# Supplementary Note: Sequential mutation of a nanobody against a Bacillaceae NUDIX domain-containing protein

Target, NUDIX domain-containing protein from Bacillaceae (possibly one domain of the full sequence): MGYCEDIREMIGDSPLIIVRPSVAIINYKEEIFLSQNVDGIWTIPGGTLQLNESVEECITRIVFENIGINIKALKLFGVYSGQELINRVDERYHTVAIGYLCTEYEGEITPESNQGIEAGFFRFNQ
Starting binder, a nanobody (VHH) of 123 residues: QVQLQESGGGLVQAGDSLRLSCAASGRGFIIPAMGWFRQAPGKEREFVAASGLRTRYADSVKGRFTISRNNAKNTVYLQMNSLKPEDTAVYYCVASVVSRDLKLIFGSGERYWGQGTQVTVSS

Folding the sequences together gives this model.
Amino acid sequence: MGYCEDIREMIGDSPLIIVRPSVAIINYKEEIFLSQNVDGIWTIPGGTLQLNESVEECITRIVFENIGINIKALKLFGVYSGQELINRVDERYHTVAIGYLCTEYEGEITPESNQGIEAGFFRFNQ
Amino acid sequence: QVQLQESGGGLVQAGDSLRLSCAASGRGFIIPAMGWFRQAPGKEREFVAASGLRTRYADSVKGRFTISRNNAKNTVYLQMNSLKPEDTAVYYCVASVVSRDLKLIFGSGERYWGQGTQVTVSS
């Protein structure tokens, strides 16, 4: 299916380093876009980097597929790789998170491709 | 970080009502959703209701329980009507939390749990 699943089949339970680009999308009201994952935890959009794409291409693809908007500009914010930044402790994975900011996009934010998972904008600056 | 304080549990008769409250305190985060889970003796913790952008209920409580939330106070309420003995459980408040610190936001969100409040419904 995907790159990480293919590698997992070859290496079993051995640890795997994955790269997870993610983006804080901030609208003109200074609200941040969050969505609920399958574990019920709310976070910013992100996904696992696939072969033959850049981190920016990954973010652009995931945001379009899941949110339906076209990112117009991305600003690198930072790279994070400590275990305290990982959503769940899974000793079979070590995640390198690459965080971006986005304030310029086109389209209506209508997260219709999620499996009944909520998403929307929340006040960020308070 | 985030602390959750439940109140409102107790012992009631079948058919009675109770109202649970849960207040979230702390600084530096967004709370996109709050809700309730319950755990009966010998059973796994199960979803009851959540107030996020939408309100959701377990099938077993629809029509009897109503969740509401005061965002200004970060407080969620569970109005439980027409209580049945099978509603007997420890009820846990839960909050989904996201840091307002951009360095931490790229890591992940978190889910926090209260200590629970006992609800007992006798026949």

Residues are numbered sequentially along each chain shown, so the nanobody positions do not follow an antibody numbering scheme. NUDIX proteins are typically hydrolases that act on nucleoside diphosphate derivatives.

The site on the target was largely hydrophobic and aromatic. Strand residues W42, I44, F77, Y80, Y100 and F122 supplied much of its surface, with F124 in a neighboring loop. Polar features lay around this surface, notably the acidic E118 and the exposed backbone of W42, R123 and F124. In the starting model, binder F106 (CDR3) filled a pocket lined by S22, V23, A24, I44, F77, Y80, G99 and Y100. P32 and A33 (CDR1) and L53 (CDR2) lay against W42, while R54 (CDR2) formed a salt bridge with E118.

Each round applied one or more mutations to the incumbent, the best design so far, which was replaced only by a variant predicted to bind better. The structures were computed models, and computation, not experiment, also decided whether each change helped, hurt or made no difference to binding.

## 1. L102P

Consider L102P, in CDR3. Relative to the incumbent, the predicted affinity for the target was neither raised nor lowered, and the incumbent stayed. L102 had touched target residues F77, L101 and F124, whereas P102 kept only F77. Elsewhere, R54 lost its salt bridge with E118, but the backbone of F29 gained a hydrogen bond with the backbone of N125. Proline is still nonpolar, which may have preserved the contact with F77, though the contacts alone do not explain why the losses cost so little.

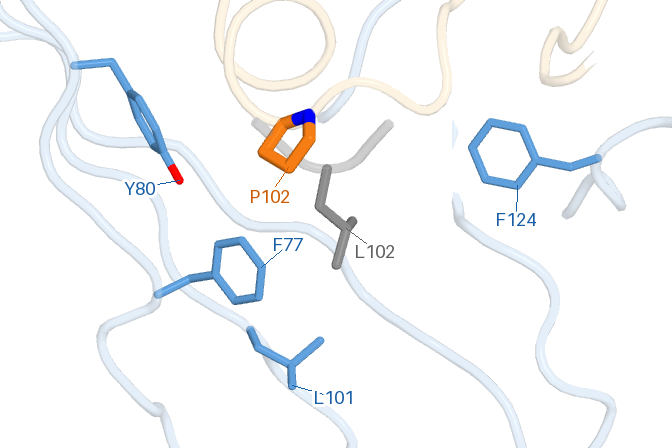
Close-up of L102P with target residues F77, L101 and F124; the old side chain is gray, the new one orange and the target's residues blue. Here and below, any dashes link polar atoms that lie close in one sampled model; a bond that most other predictions lack is treated as absent in the text.

## 2. R100Q and G107E

All told, the variant carrying R100Q and G107E, both in CDR3, was predicted to bind the target no differently, so the incumbent stayed. The side chain of R100 had hydrogen-bonded to the backbone of R123 and F124. Q100 instead hydrogen-bonded to the backbone of N125 and lay against F124 and N125. At the other position, G107 had only skirted L85 and N87, while E107 put a negative charge near the target's own E84. The polar glutamine plausibly covered part of arginine's role, but the two effects cannot be separated.

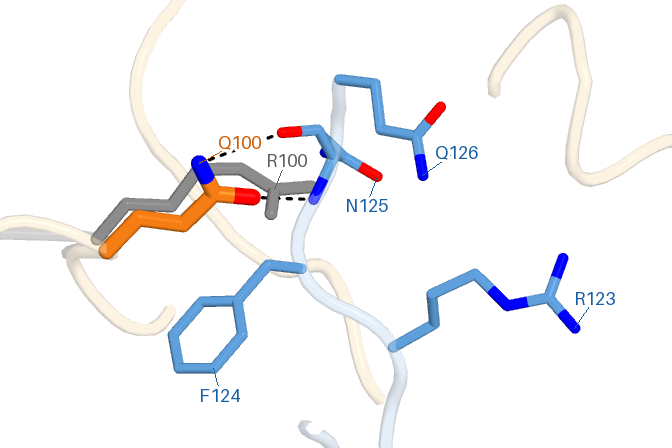
Close-up of R100Q with target residues R123, F124 and N125.

## 3. G109R

Here's the reading on G109R, in CDR3: probably no real difference in predicted affinity, and no change of incumbent. G109 had sat at the edge of I41, W42 and T43 with little contact. R109 extended toward the target's R88, placing two positive charges near each other. In CDR1, P32 gained contact with L34 while I30 lost F122. The like charges offered no evident attraction, which may be why the larger side chain brought no predicted benefit.

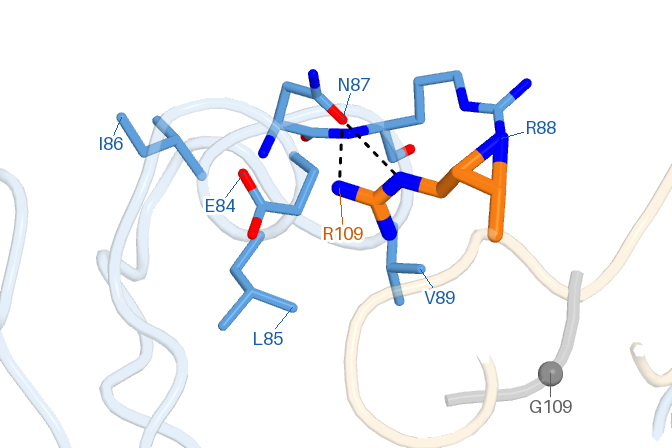
Close-up of G109R with target residues L85, N87 and R88, the old binder laid onto the new pose.

## 4. S96L

Consider S96L, at the start of CDR3. Relative to the incumbent, affinity was predicted to be far lower, and the mutation was not carried forward. The side chain of S96 had hydrogen-bonded to the backbone of W42 and rested against that residue. L96 could not be placed reliably in the model, so its new contacts cannot be described. A likely contributor is that leucine's side chain cannot form the hydrogen bond that serine made.

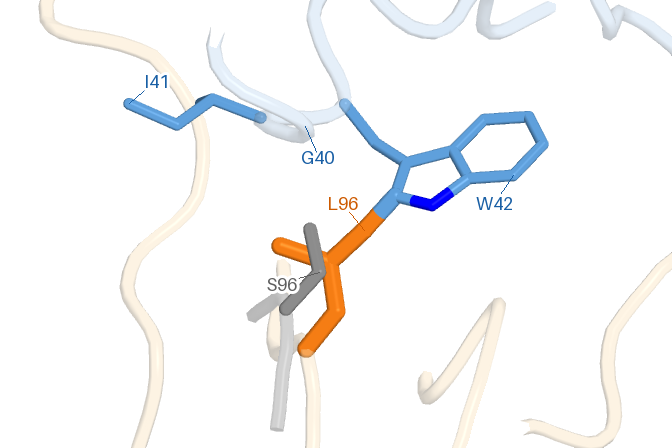
Close-up of S96L with target residues G40, I41 and W42.

## 5. F106M

All told, the F106M variant, changed in CDR3, was predicted to bind the target more strongly, and it became the incumbent. M106 stayed in the pocket, keeping S22, I44, F77, Y80 and G99 and adding A97, but it lost V23, A24 and Y100. Elsewhere, A33 lost W42 and R54 no longer lay against E118. Methionine is also hydrophobic, which suits this pocket, but the contacts do not show why it should have outdone phenylalanine.

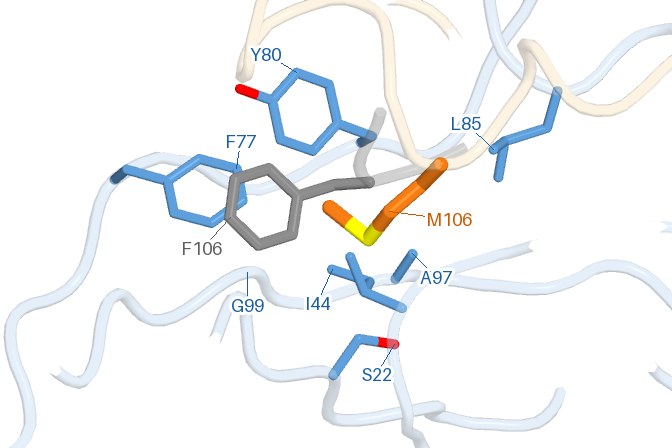
Close-up of F106M with target residues S22, I44, F77, Y80, A97 and G99.

## 6. K103L

Here's the reading on K103L, in CDR3: probably a large loss in predicted affinity, so the incumbent stayed. K103 had made only marginal contact with Y80. L103 settled against L34 and I44, and the binder shifted on the target. With that shift, V98 lost W42, L102 lost F77, and the side chain of R100 lost its hydrogen bond to the backbone of F124. The likeliest inference is that leucine's new hydrophobic contacts came at the expense of established ones.

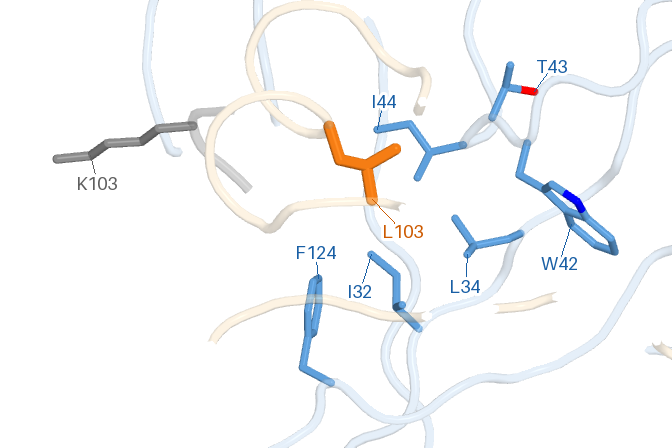
Close-up of K103L with target residues L34, W42, I44 and F124, the old binder laid onto the new pose.

## 7. G52S

Consider G52S, in CDR2. Relative to the incumbent, predicted affinity was neither raised nor lowered, and the incumbent stayed. G52 had lain beside E118 with little interaction, while S52 formed a hydrogen bond with it. M106 also gained I98, and I30 gained F124, but L53 lost W42. Serine's hydroxyl suits an acidic neighbor, although any benefit may have been offset by the lost contact at W42.

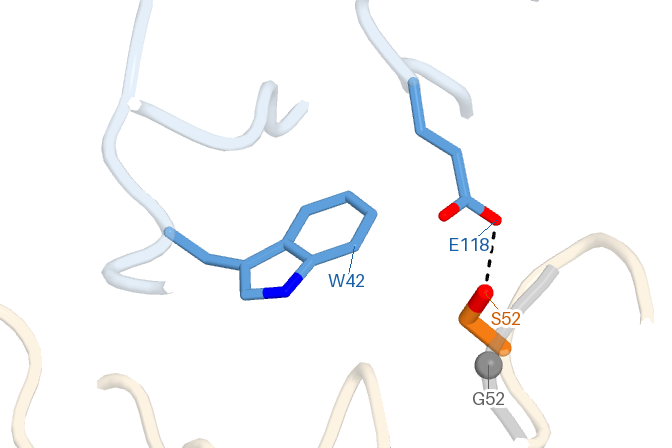
Close-up of G52S with target residues W42 and E118.

## 8. L53V and K103Y

All told, the variant with L53V in CDR2 and K103Y in CDR3 was predicted to bind the target no differently, and the incumbent was retained. V53 kept W42 and E118, along with its backbone hydrogen bond to E118, but lost A119 and F122. Y103 lay against F77 and Y80, and its backbone hydrogen-bonded to Y80. The smaller valine gave up some hydrophobic contact while the aromatic tyrosine added some. The two may have balanced, but neither was tested alone.

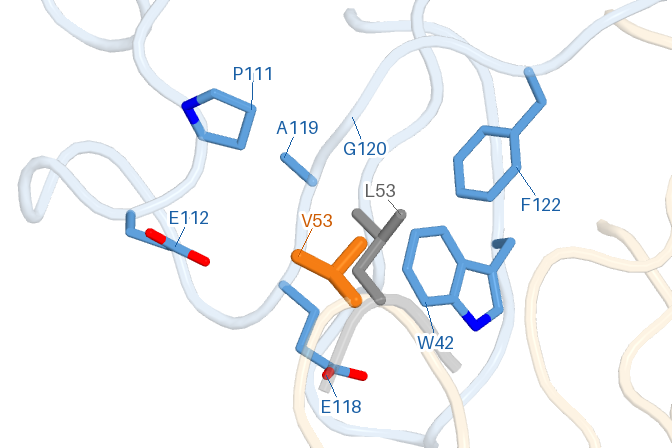
Close-up of L53V with target residues W42, E118, A119 and F122.

## 9. S96L

Here's the reading on S96L, now placed in the incumbent carrying M106: probably a large loss in predicted affinity, so the mutation was not kept. In this background S96 had only light contact with G40 and W42. L96 packed more fully against W42, and R54 regained contact with E118. Extra contact therefore did not bring a predicted gain. Leucine's lack of a polar group may matter here, but the contacts do not account for the size of the loss.

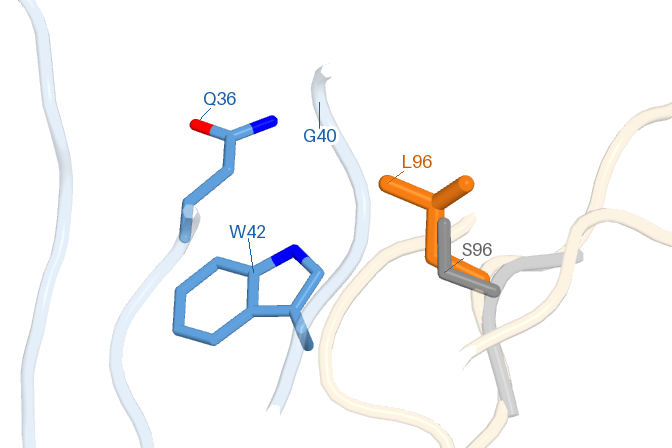
Close-up of S96L with target residues Q36, G40 and W42.

## 10. P32F

Consider P32F, in CDR1. Relative to the incumbent, affinity was predicted to be far lower, and the mutation was dropped. P32 had rested against W42 and F122. F32 had no dependable position in the model, so nothing can be said about what it touched. Phenylalanine is considerably larger than proline, and this part of the interface may not have had room for it.

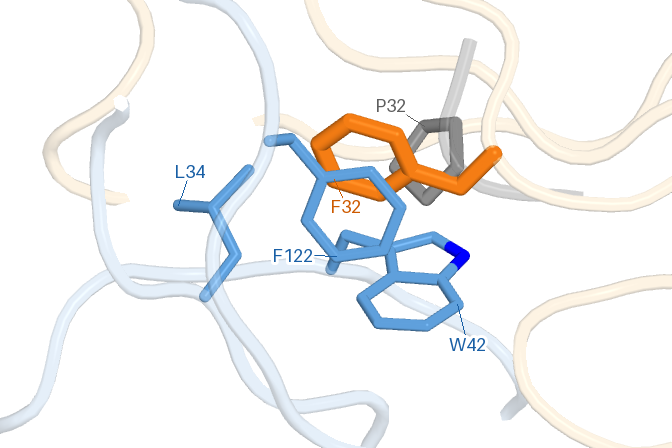
Close-up of P32F with target residues L34, W42 and F122.

## 11. S96G, L102F and E110S

All told, the variant combining S96G, L102F and E110S, all in CDR3, was predicted to bind the target much more weakly, leaving the incumbent in place. F102 kept the contacts of L102 with F77 and F124. G96 had slight contact with W42 alone, and S110, like E110, remained at the margin of I41. M106 lost I44. Glycine removed the polar side chain at 96, which may have contributed, but the three mutations were not separated.

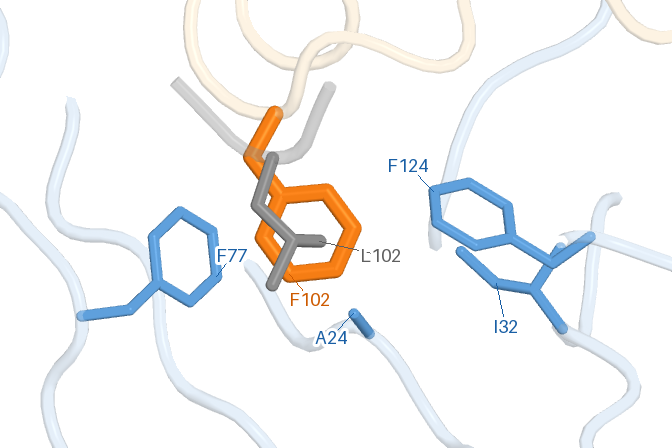
Close-up of L102F with target residues F77 and F124.

## 12. G52S and S96D

Here's the reading on G52S in CDR2 with S96D in CDR3: probably a gain in affinity, by prediction, and the pair became the incumbent. S52 again hydrogen-bonded to E118, and D96 packed against W42, which S96 had only approached. L53 lost W42 and E118, while R54 gave up its backbone hydrogen bond to E118 but lay against that residue. G52S alone had made no predicted difference in the same background, so the gain probably needed D96, either by itself or together with S52. Aspartate keeps a polar group at 96, though the contacts do not prove that this was the cause.

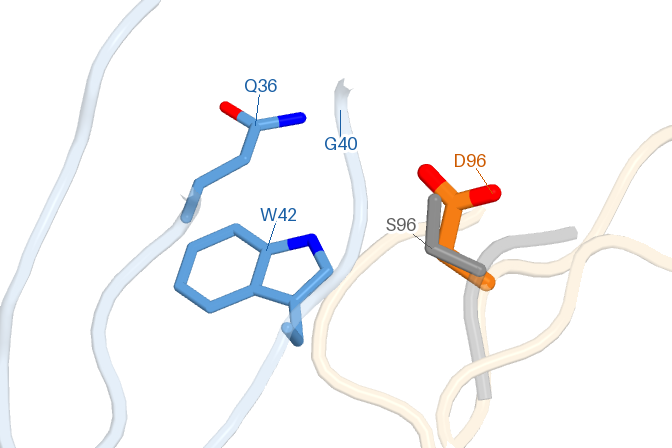
Close-up of S96D with target residues Q36, G40 and W42.

## 13. R100E and M106F

Consider R100E with M106F, both in CDR3. Relative to the incumbent, affinity was predicted to be far lower, and the pair was rejected. E100 kept F124, gained N125 and hydrogen-bonded through its side chain to the backbone of N125. F106 touched S22, I44, Y80 and A97, but not F77 or G99. R100E reversed a charge, which may have mattered, yet the contacts neither explain the size of the loss nor show which mutation caused it.

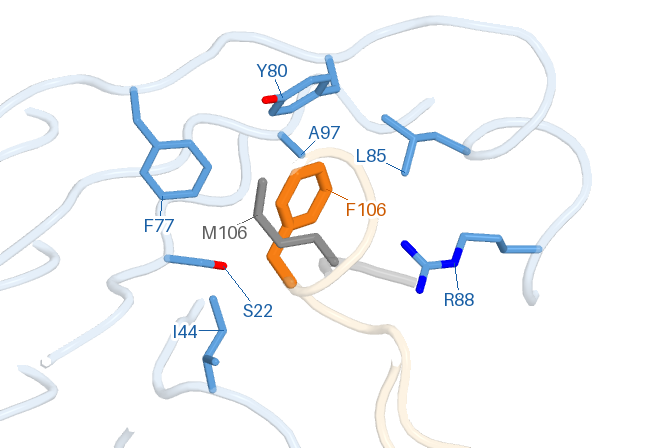
Close-up of M106F with target residues S22, I44, F77, Y80 and A97.

## 14. G107V

All told, the G107V variant, changed in CDR3, was predicted to bind the target more weakly, so the incumbent stayed. G107 had been a slight neighbor of E84 and L85, while V107 packed against L85. R54 gained a side-chain hydrogen bond to the backbone of G116 and a backbone hydrogen bond to E118, and V98 gained W42. Hydrophobic valine is a reasonable partner for L85, so these contacts do not explain the predicted loss.

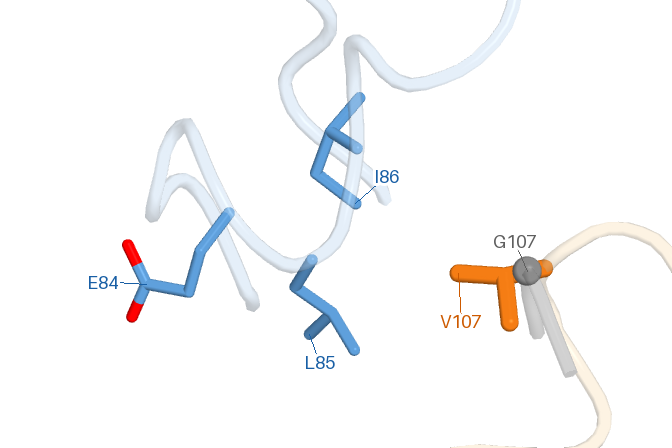
Close-up of G107V with target residues E84 and L85.

## 15. M106F, G107V and E110G

Here's the reading on M106F, G107V and E110G, all in CDR3: probably a gain in predicted affinity, and the trio became the incumbent. F106 regained V23, A24 and Y100 and also touched S22, I44, F77, Y80 and G99. V107 packed against Y80, E84 and L85, while G110 stayed at the edge of I41. A33 and S52 both gained W42. The aromatic ring of F106 suits a pocket containing F77, Y80 and Y100. Because G107V alone had been predicted to weaken binding, its value here appears to depend on the accompanying mutations; which of them mattered is unresolved.

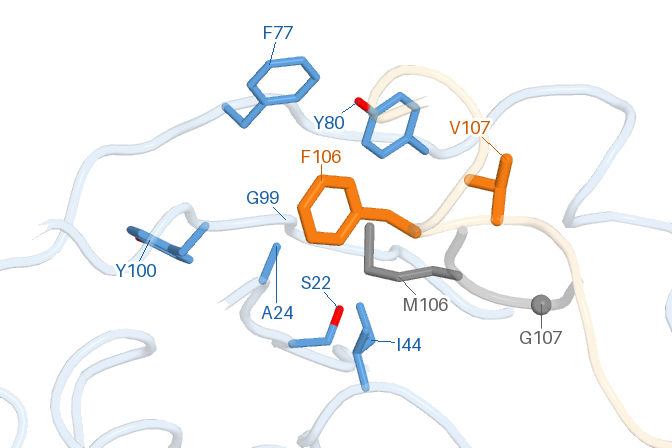
Close-up of M106F and G107V with target residues S22, A24, I44, F77, Y80, G99 and Y100.

## 16. A33M and R56L

Consider A33M in CDR1 with R56L in CDR2. Relative to the incumbent, predicted affinity was neither raised nor lowered, and the incumbent stayed. M33 packed against W42, just as A33 had. R56 had been only loosely placed near Q36 and E118, and L56 made no lasting contact with the target. Both residues at 33 are nonpolar, and R56 had little interaction to lose, which may explain the small effect.

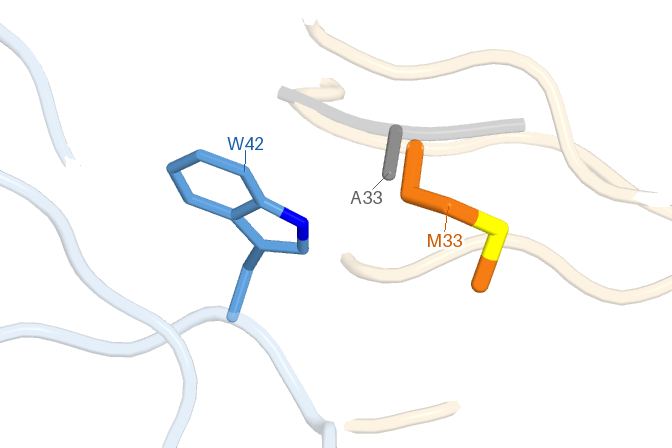
Close-up of A33M with target residue W42.

## Final design

The best design was the incumbent from round 15. It differed from the starting binder by G52S, S96D, G107V and E110G, with F106 restored, and was predicted to bind far more strongly than the start.

Final binder: QVQLQESGGGLVQAGDSLRLSCAASGRGFIIPAMGWFRQAPGKEREFVAASSLRTRYADSVKGRFTISRNNAKNTVYLQMNSLKPEDTAVYYCVADVVSRDLKLIFVSGGRYWGQGTQVTVSS

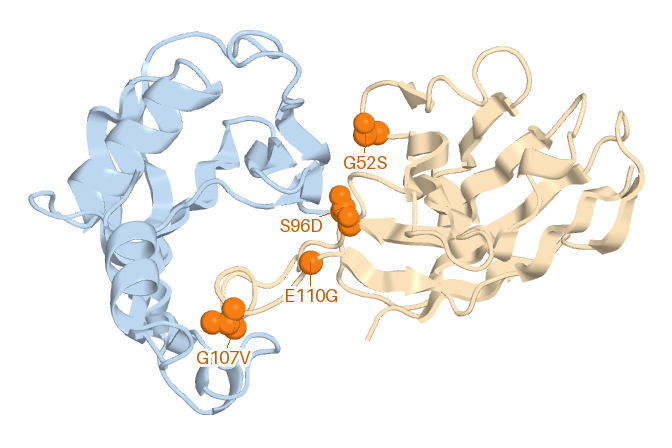
The whole final complex, with the target in pale blue, the binder in pale orange and the side chains that differ from the start as orange spheres.

## What this target wants from a binder

The predictions favor a hydrophobic CDR3 residue at 106, set in the pocket around I44, F77 and Y80. Both phenylalanine and methionine served there, and the better choice seemed to depend on the neighboring residues. V107 can extend this contact to L85, but it was favored only alongside F106 and G110.

Against W42, position 96 appears to want a small polar side chain. Aspartate was favored together with S52, and in the final model it hydrogen-bonded to the backbone of W42. Leucine was strongly disfavored twice, and glycine appeared only in a losing combination. Nearby, P32 is best kept, since phenylalanine was strongly disfavored, while alanine and methionine were equally acceptable at 33. Position 53 suits a nonpolar residue, with valine tolerated alongside Y103.

E118 offers an acidic partner for R54 and S52. R54 was never mutated, and S52 alone made no predicted difference, so the value of these contacts remains an inference. At 100, a side chain able to hydrogen-bond to the backbone near F124 seems suitable: arginine was retained and glutamine was tolerated in a pair, whereas glutamate appeared only in a pair that fared much worse. Leucine at 103 is best avoided, as it came with a shifted pose and a large predicted loss.

Above all, added contact was not a reliable guide. L96, L103 and V107 on its own each gained hydrophobic contact, yet all were predicted to weaken binding.